The target was a thioredoxin from a Bacteroidota bacterium, a member of a family of small proteins known for thiol–disulfide exchange. The site was a hydrophobic patch where a strand meets the C-terminal helix, bordered by charged side chains. The binder was a 113-residue nanobody, numbered sequentially along its chain. All structures and binding effects here were computed, and none was measured in an experiment.

Target sequence: MTKNMEMEKELLATVNDYQDLIEKEDAVLIYFYNDNCAPCLSLRPKVIDLIDGQFPKIKMVLSDSLAQPEVTAHFGAFSNPTLILFFGGREYRRESKYISIPQLAQTIERPYTMLFSN

Starting nanobody: QVQLQESGGGLVQPGGSLRLSCAASGTTGKLLYMGWYRQAPGKERELVASITVGGGTEYAESVEGRFTISRDNVKNTLYLQMNSLKPEDTAMYYCRDILFDSWGQGTQVTVSS

Here is the predicted structure of the unmutated complex.
């Protein structure tokens, strides 16, 4: 069975893997979830659709907050869901728990436009 | 945690030139969107010029054609070449990491007639 690559985001292994990605890419979003968090699972496809549809230059990756406790602790992502947006290797914004897709889009739009349009 | 340090200010006669530099230090990533601002005595701080990592630039009308912003992405250093200086350019000049709202301490430019 071939998974739809547009609907699946990479889950990295170690803190260093996430840090290397953040340092290499101009824009990264890490989405922290776990399978016991129904809001996380409901929100995840909406965030994926937003990023892939409107902000495709952002590299989105996942972290399972229960399976990867050292990553969770490193980023301080103790609420679920949490997403963290990085530009230029630096944390720009984080949102937790009550994440609005329209508000997230508004938060991303200005820095994204400034960095990726001429 | 990024620290921005300006240099290159000083006293210059009208019509003269100066080149300002802004060096970034500390635990940093890339400087994606940078600018020069200035504040004259009794006035509010104003944008002079800005530049993206891709090279797109913006200038205040009062300096367009006389000032040139540039950057060295390898050194993470921002520059402002100021030509044809006028007394009204007298101000404290600040480097800013615009995306993260980080400021340098400033460098004084004084253009005396």
């Amino acid at each position: 069975m071939t998974k739809n690559m547009e609907m699946e985001k990479e889950l990295l292994a170690t803190v260093n893997d996430y840090q290397d990605l953040i340092e290499k890419e101009d824009a990264v979003l890490i989405y922290f979830y776990n399978d016991n968090c129904a809001p996380c699972l409901s929100l995840r496809p909406k965030v994926i659709d937003l990023i892939d549809g409107q902000f495709p230059k952002i590299k989105m990756v996942l972290s399972d907050s229960l399976a990867q406790p050292e990553v969770t602790a490193h980023f301080g992502a103790f609420s679920n869901p949490t997403l963290i947006l990085f530009f230029g290797g630096r944390e720009y914004r984080r949102e937790s728990k009550y994440i609005s897709i329209p508000q997230l889009a508004q938060t991303i739009e200005r820095p994204y436009t400034m960095l990726f349009s001429n | 945690q990024v620290q921005l340090q300006e240099s290159g200010g000083g006293l210059v006669q009208p019509g003269g030139s100066l080149r300002l530099s802004c060096a970034a230090s500390g635990t940093t990533g890339k400087l994606l969107y940078m600018g020069w601002y200035r504040q004259a005595p009794g006035k509010e701080r104003e944008l002079v010029a800005s530049i993206t990592v891709g090279g797109g630039t913006e200038y205040a009308e009062s300096v367009e054609g006389r000032f040139t912003i540039s950057r060295d992405n390898v050194k993470n250093t921002l520059y402002l070449q100021m030509n044809s200086l006028k007394p009204e350019d007298t101000a404290m000049y600040y480097c800013r990491d615009i995306l993260f709202d980080s400021w340098g301490q400033g460098t004084q430019v004084t253009v005396s007639s």

In the starting model, the binder's L32 and L99 shared the patch around target F87 and L115, while its Y33 rested against target M114. Binder K30 formed a salt bridge with target D26 and a backbone hydrogen bond with G88. In CDR3, D97 paired with target R90, and F100 lay against target R90 and Y92.

## Variant 1

L32H/D97S/L99M/F100L was predicted to bind far more weakly than the starting design, and no reliable complex emerged. The substitutions altered both leucines on the hydrophobic patch, removed the charge that paired with target R90 and took away the ring beside target Y92. Any of these could have contributed.

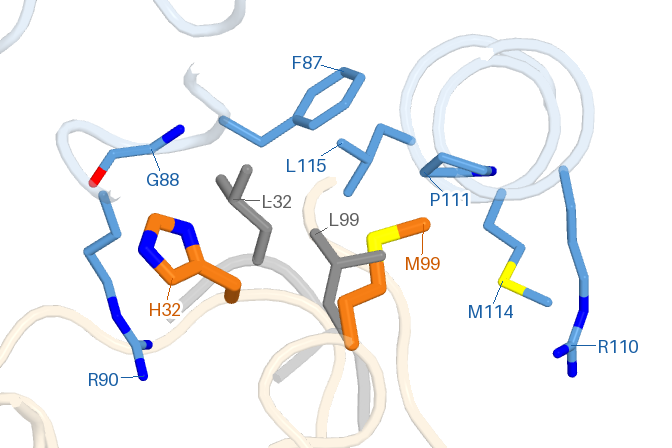
L32H and L99M, laid onto the earlier pose near target F87, P111 and L115, with old side chains in gray, new ones in orange and target residues in blue. Each close-up shows one of several predicted models, with close polar atoms joined by dashes; some don't hold up in repeat predictions, and the text doesn't count them.

## Variant 2

L32P, in CDR1, was predicted to be harmless, with no clear gain. Proline kept the contact with target L115 but not those with F87 and G88. The pose shifted: binder K30 lost its backbone bond to G88, and L99 left target F87 and Y92. New contacts, including binder V53 with target L115 and L99 with target R110, may have compensated. The starting sequence remained the working design.

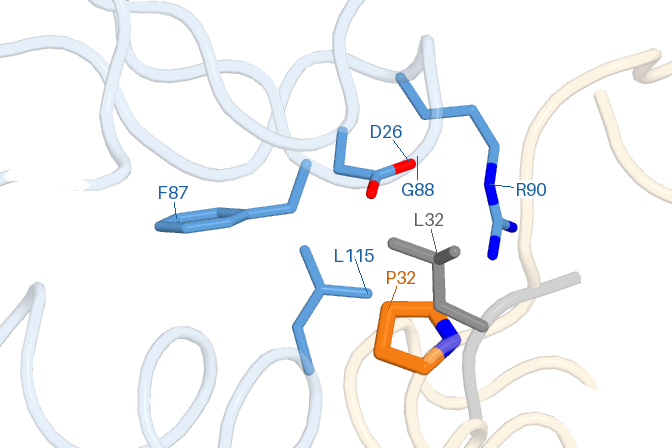
L32P, with target D26, F87, G88, R90 and L115.

## Variant 3

The CDR3 pair F100L/S102R was predicted to be very harmful, leaving the binder without a credible placement. Leucine offered less flat surface than phenylalanine to target R90 and Y92. Binder S102 had only grazed R90, and an arginine there may have brought like charges together.

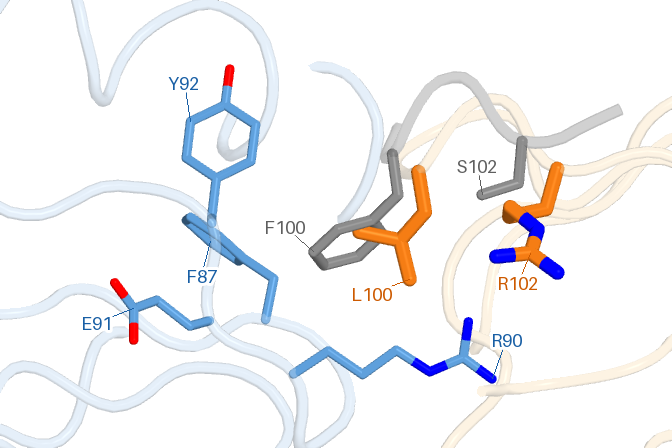
F100L and S102R, with target F87, R90, E91 and Y92.

## Variant 4

K30R/Y33L, in CDR1, was predicted to bind more tightly and became the working design. Arginine kept lysine's salt bridge to target D26 and the backbone bond to G88. It added hydrogen bonds to the backbone of target E23 and E25, while its own backbone bonded to target R90. L33 touched target M114, as tyrosine had. Elsewhere, binder F100 reached target F87, and L99 lost L115.

Arginine's broad guanidinium group can donate hydrogen bonds in several directions, making it a plausible source of the gain, although the two substitutions were not separated.

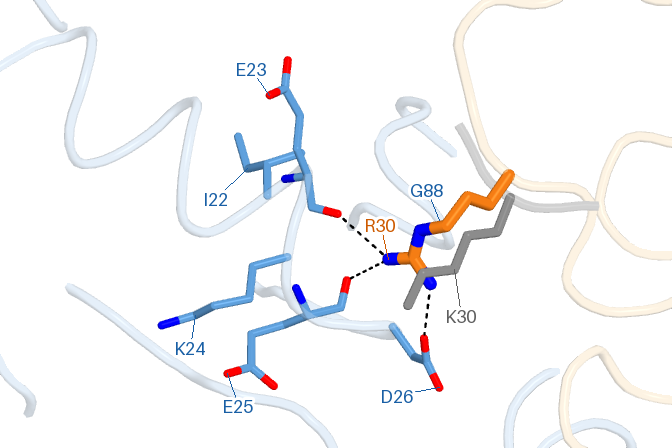
K30R, with target I22 through D26 and G88.

## Variant 5

R30K/F100Y was predicted to bind much more weakly, and its position on the target was uncertain. Lysine presumably gave up arginine's extra hydrogen bonds, but it had supported a complex in the starting design. That cast some suspicion on the hydroxyl added to binder F100, whose ring lay among target F87, R90, E91 and Y92.

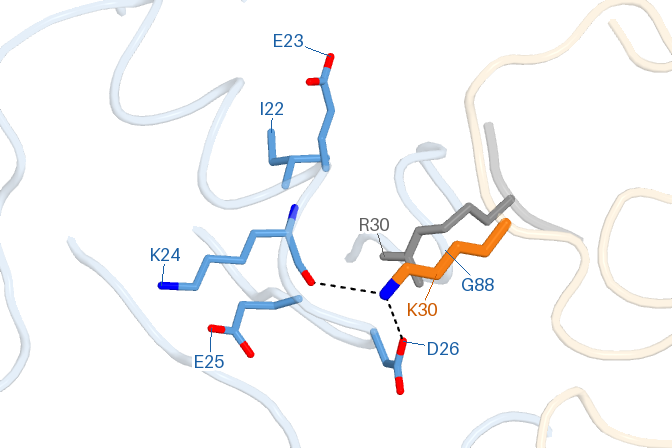
R30K, with target I22 through D26 and G88.

## Variant 6

For R30Y/L99Q, the prediction was much weaker binding, with no dependable structure. Tyrosine could not supply the positive charge that had paired with target D26. Glutamine introduced a polar amide where binder L99 had met the nonpolar target residues F87 and P111. Either mismatch might explain the loss.

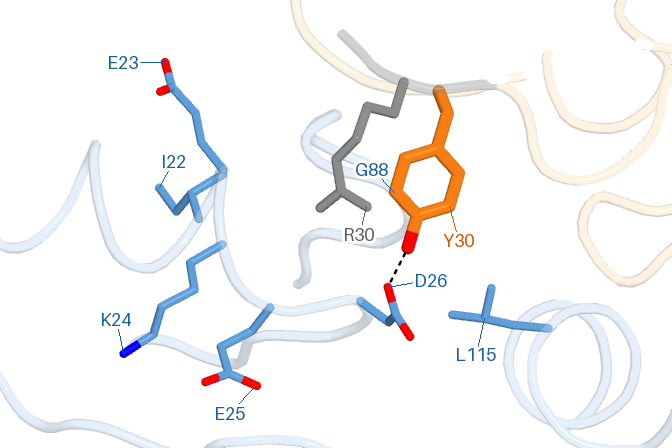
R30Y, with target I22 through D26, G88 and L115.

## Variant 7

G29S was predicted to leave binding about the same. This CDR1 glycine had only brushed target G88 and R90, and serine made fuller contact with R90. A small side chain apparently fitted but added little, so the working design kept glycine.

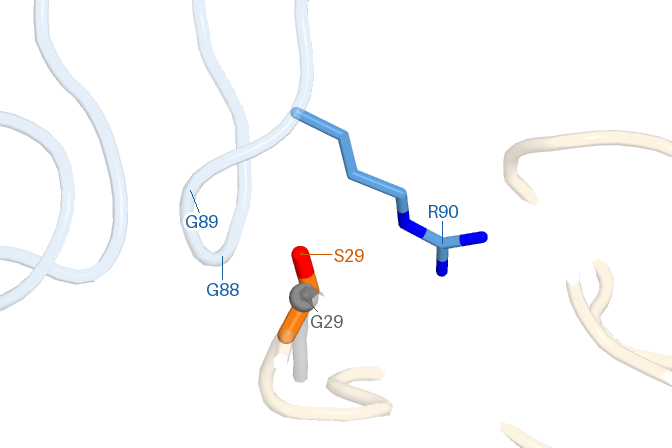
G29S, with target G88, G89 and R90.

## Variant 8

F100Q was predicted to be very harmful by itself, and no convincing binding mode was found. Phenylalanine had spanned target F87, R90, E91 and Y92, where a flat ring could meet both aromatic and arginine side chains. A flexible, polar glutamine probably could not replace that surface. This was direct computational evidence that binder position 100 mattered.

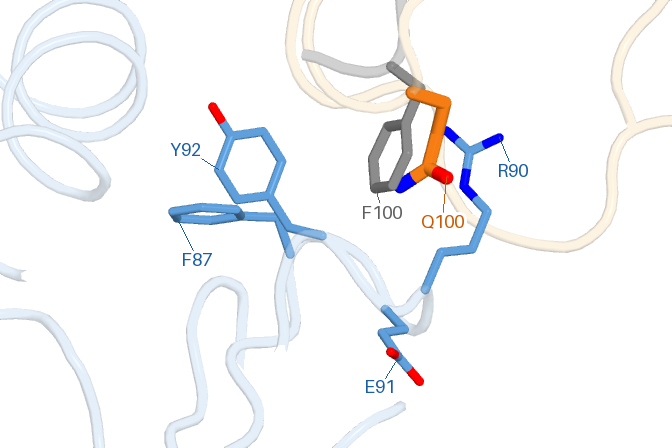
F100Q, with target F87, R90, E91 and Y92.

## Variant 9

G29L/L32H/T52W/F100L was predicted to bind far more weakly and yielded no trustworthy complex. It added bulk at binder position 29 and at T52, a CDR2 residue touching target L115. It also placed a polar ring by target F87 and removed the phenyl ring of binder F100. The effects could not be told apart.

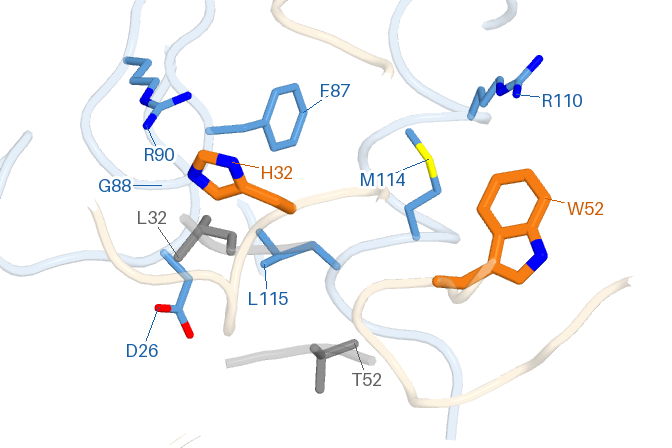
L32H and T52W, with target residues including D26, F87, M114 and L115.

## Variant 10

A large loss of binding was predicted for T27V/G56S/D97Q/F100L, which could not be placed reliably. Binder T27 had been at the fringe of the interface, and G56 had made no steady contact. The CDR3 substitutions were likelier causes, since they removed both the acid paired with target R90 and the ring lying against it.

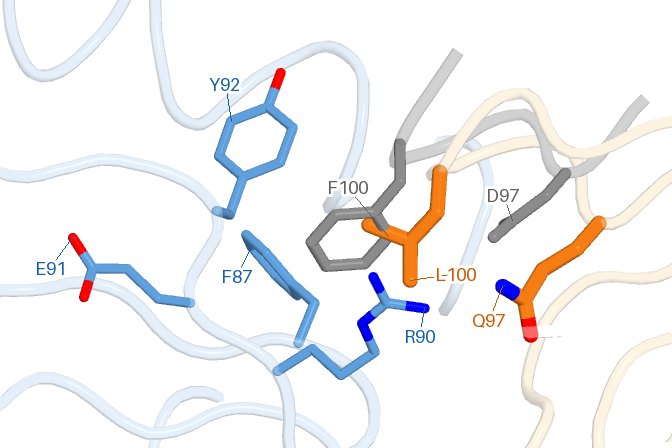
F100L and D97Q, with target F87, R90, E91 and Y92.

## Variant 11

L32Q was predicted to bind more weakly. Glutamine still touched target F87, G88 and L115, and it added hydrogen bonds to the backbone of D26 and G88, while binder F100 lost contact with F87. The new bonds apparently did not repay the cost of moving an amide out of water and into hydrophobic surroundings.

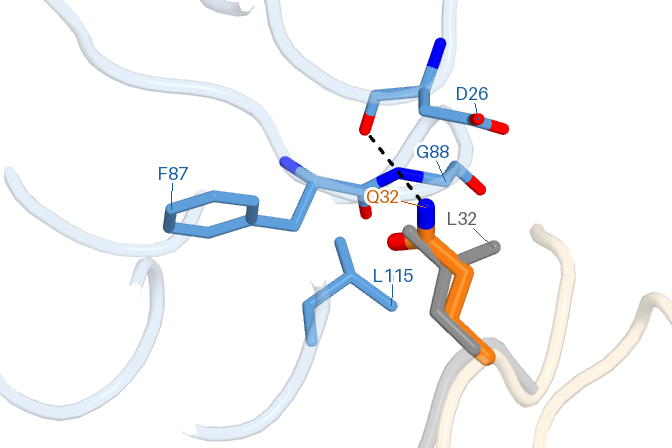
L32Q, with target D26, F87, G88 and L115.

## Variant 12

R30H was predicted to be very harmful. Histidine retained the hydrogen bonds to target E23, G88 and R90, but lost the salt bridge to D26 and the bond to the E25 backbone. As a lone substitution, it suggested that this acidic edge of the target called for a long, positively charged side chain, whereas histidine is shorter and mostly neutral.

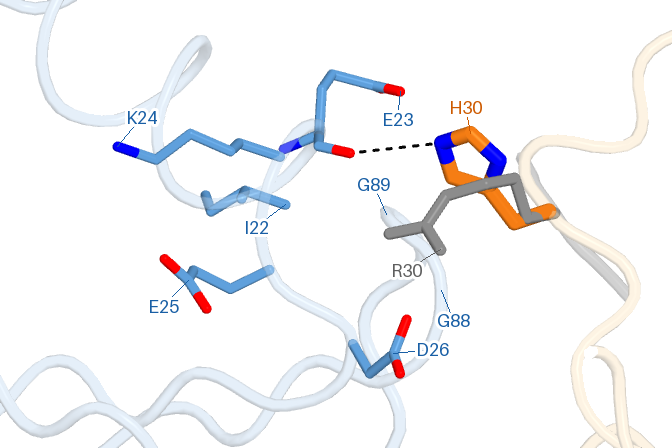
R30H, with target I22 through D26, G88 and G89.

## Variant 13

Weaker binding was predicted for G29Q/L31Y, in CDR1. Glutamine lay against target R90 and hydrogen-bonded to it, while tyrosine, like the leucine before it, scarcely reached R90. Between them, binder R30 lost its backbone bond to target G88. The larger neighbors may have displaced the loop, at a cost that outweighed the new contact.

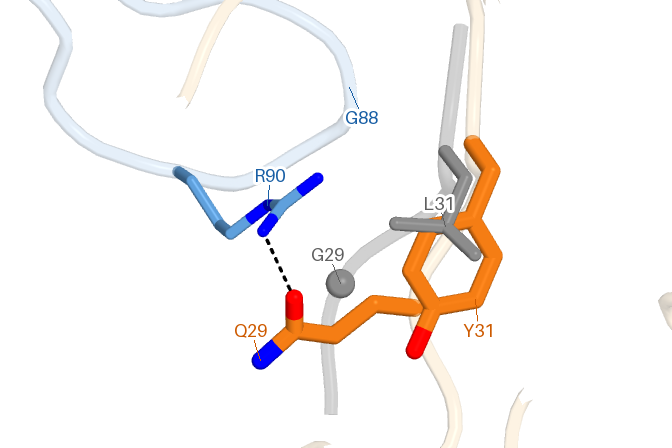
G29Q and L31Y, with target G88 and R90.

## Variant 14

G29F/L32Y was predicted to bind much more weakly, with no well-defined complex. One aromatic ring replaced a glycine near target G88 and R90, and the other replaced the leucine nestled among target D26, F87, G88 and L115. Crowding of CDR1 was a possible cause.

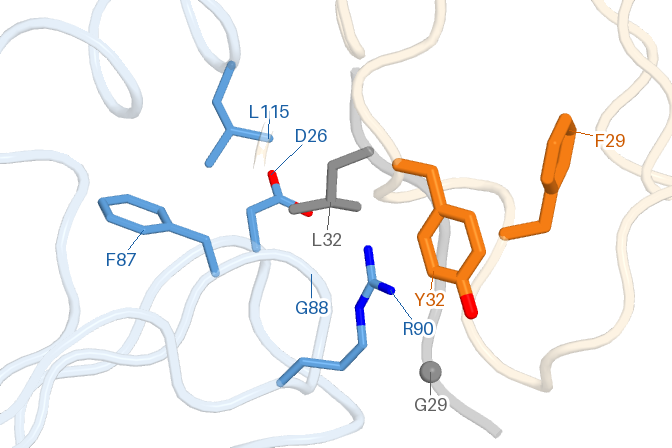
L32Y and G29F, with target D26, F87, G88, R90 and L115.

## Variant 15

E58N, in CDR2, was predicted to be helpful and was carried into the working design. Neither glutamate nor asparagine made steady contact with the target, so the contacts did not explain the gain. Removing a negative charge might have acted indirectly.

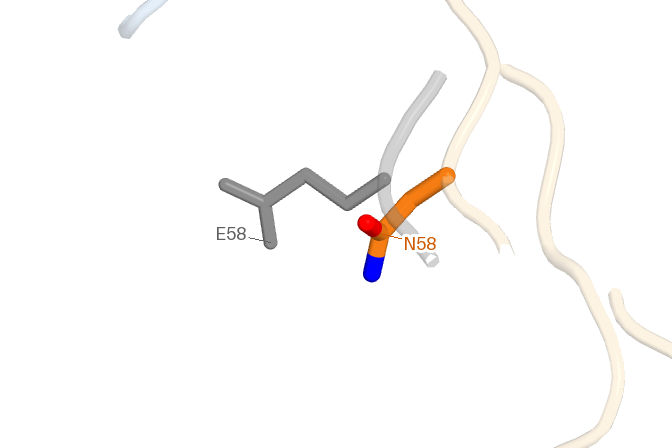
E58N, with no target residue close enough to be drawn.

## Variant 16

T27F/L31W/L32Y/L33I, all in CDR1, was predicted to bind far more weakly. F27 gained contact with target R90, W31 stayed peripheral, and I33 still met target M114. Y32 hydrogen-bonded to target D26 but lacked leucine's contact with F87.

CDR3 was affected too. The backbone of binder I98 and L99 bonded to target R110, and L99 traded target F87 for M114, while F100 lost target E91. Withdrawal from F87 may have mattered more than the added hydrogen bonds, though no substitution could be singled out.

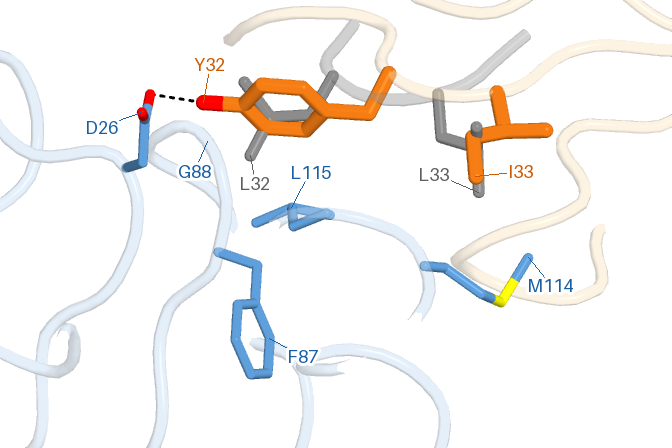
L32Y and L33I, with target D26, F87, G88, M114 and L115.

## Variant 17

L32P/L33Y/D97E/F100Y was predicted to be very harmful, and the binding geometry remained unresolved. Binder P32 and Y33 had coexisted harmlessly in variant 2, though in a shifted pose and without R30. Glutamate lengthened the acid facing target R90, and tyrosine again added a hydroxyl at binder position 100. The CDR3 changes were therefore plausible, but unproven, causes.

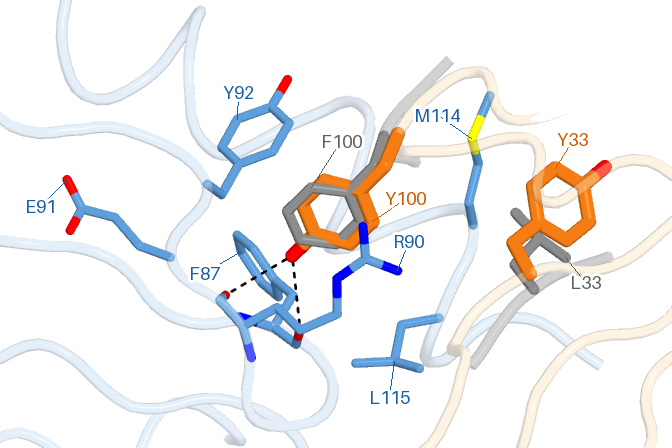
F100Y and L33Y, with target F87, R90, E91, Y92, M114 and L115.

## Variant 18

L33V was predicted to bind more tightly, and the working design took it up. Leucine at this CDR1 position had touched target M114, whereas valine touched its neighbor L115. The shorter, branched side chain may have fitted more snugly against the C-terminal helix while keeping the contact nonpolar.

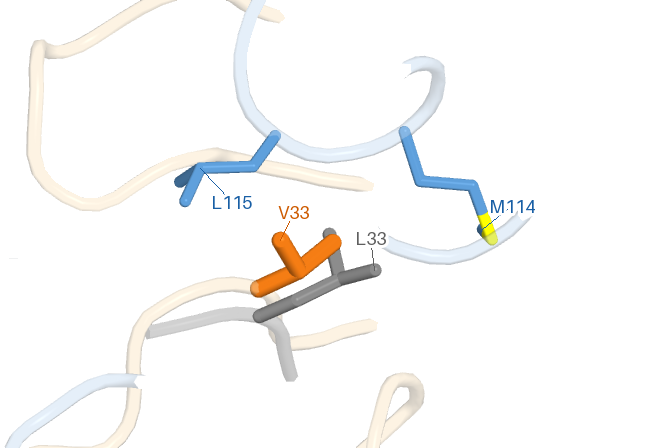
L33V, with target M114 and L115.

## Variant 19

T27L/L31A/G56S/I98E was predicted to be helpful and became the working design. In CDR3, glutamate kept isoleucine's contact with target M114 and added a salt bridge and a backbone hydrogen bond to target R110. Binder R96 also lay near R110, so the new acid may have eased repulsion between them.

L27 made fuller contact with target R90, A31 remained marginal, and S56 hydrogen-bonded to target N118, which glycine had only skimmed. Binder V33 and L99 both gained contact with target M114. The salt bridge was an appealing explanation, but the gain could be assigned only to the whole set.

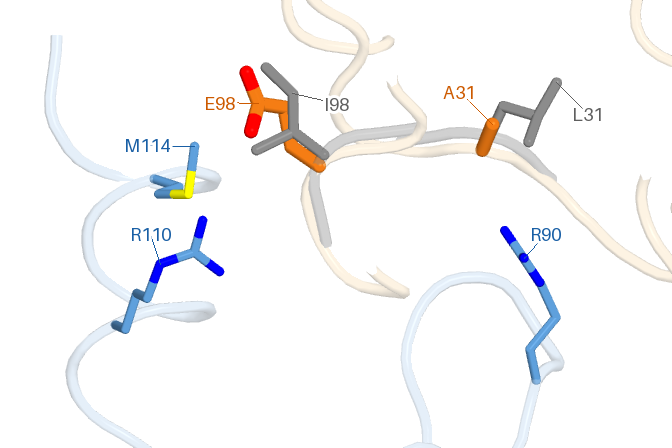
I98E and L31A, with target R90, R110 and M114.

## The resulting design

Variant 19 was the best overall, carrying T27L/K30R/L31A/Y33V/G56S/E58N/I98E relative to the start. It was predicted to bind far more tightly than the starting nanobody, and its interface was modelled with confidence.

Final sequence: QVQLQESGGGLVQPGGSLRLSCAASGLTGRALVMGWYRQAPGKERELVASITVGGSTNYAESVEGRFTISRDNVKNTLYLQMNSLKPEDTAMYYCRDELFDSWGQGTQVTVSS

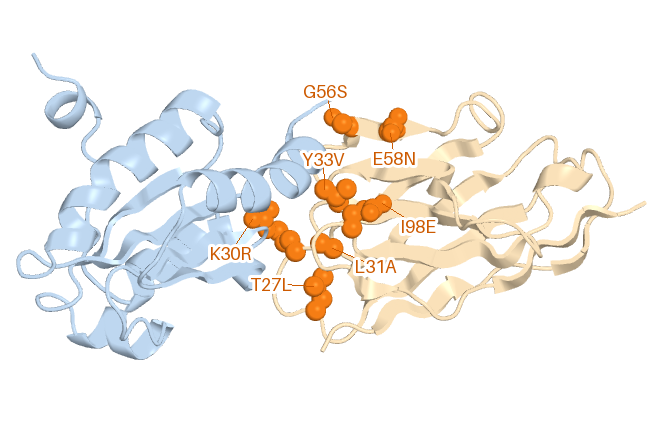
The whole final complex, with the target in pale blue, the binder in pale orange and side chains that differ from the start as orange spheres.

## What the target wanted

The predictions favored a hydrophobic center with matched charges around it. On the binder, that meant phenylalanine at 100 against target F87, R90, E91 and Y92, and leucines at 32 and 99 on the patch formed by target F87, P111, M114 and L115. A compact valine at 33 suited target M114 and L115.

At the rim, the models favored binder R30 for target D26 and the nearby backbone, with its own backbone bonded to target G88. Acids at binder positions 97 and 98 complemented target R90 and R110, although neither was tested alone. Binder L27, A31 and S56 were likewise supported only in combination, and N58 helped without an evident contact.

The predictions argued against replacing F100, since every variant that did so lost a reliable complex, and against giving up the charge at 30 or putting glutamine at 32. Large residues at 29 and aromatics at 31 or 32 also fared poorly, though always alongside other substitutions. Extra hydrogen bonds did not improve predicted binding in variants that also lost contact with target F87 or the backbone bond to G88.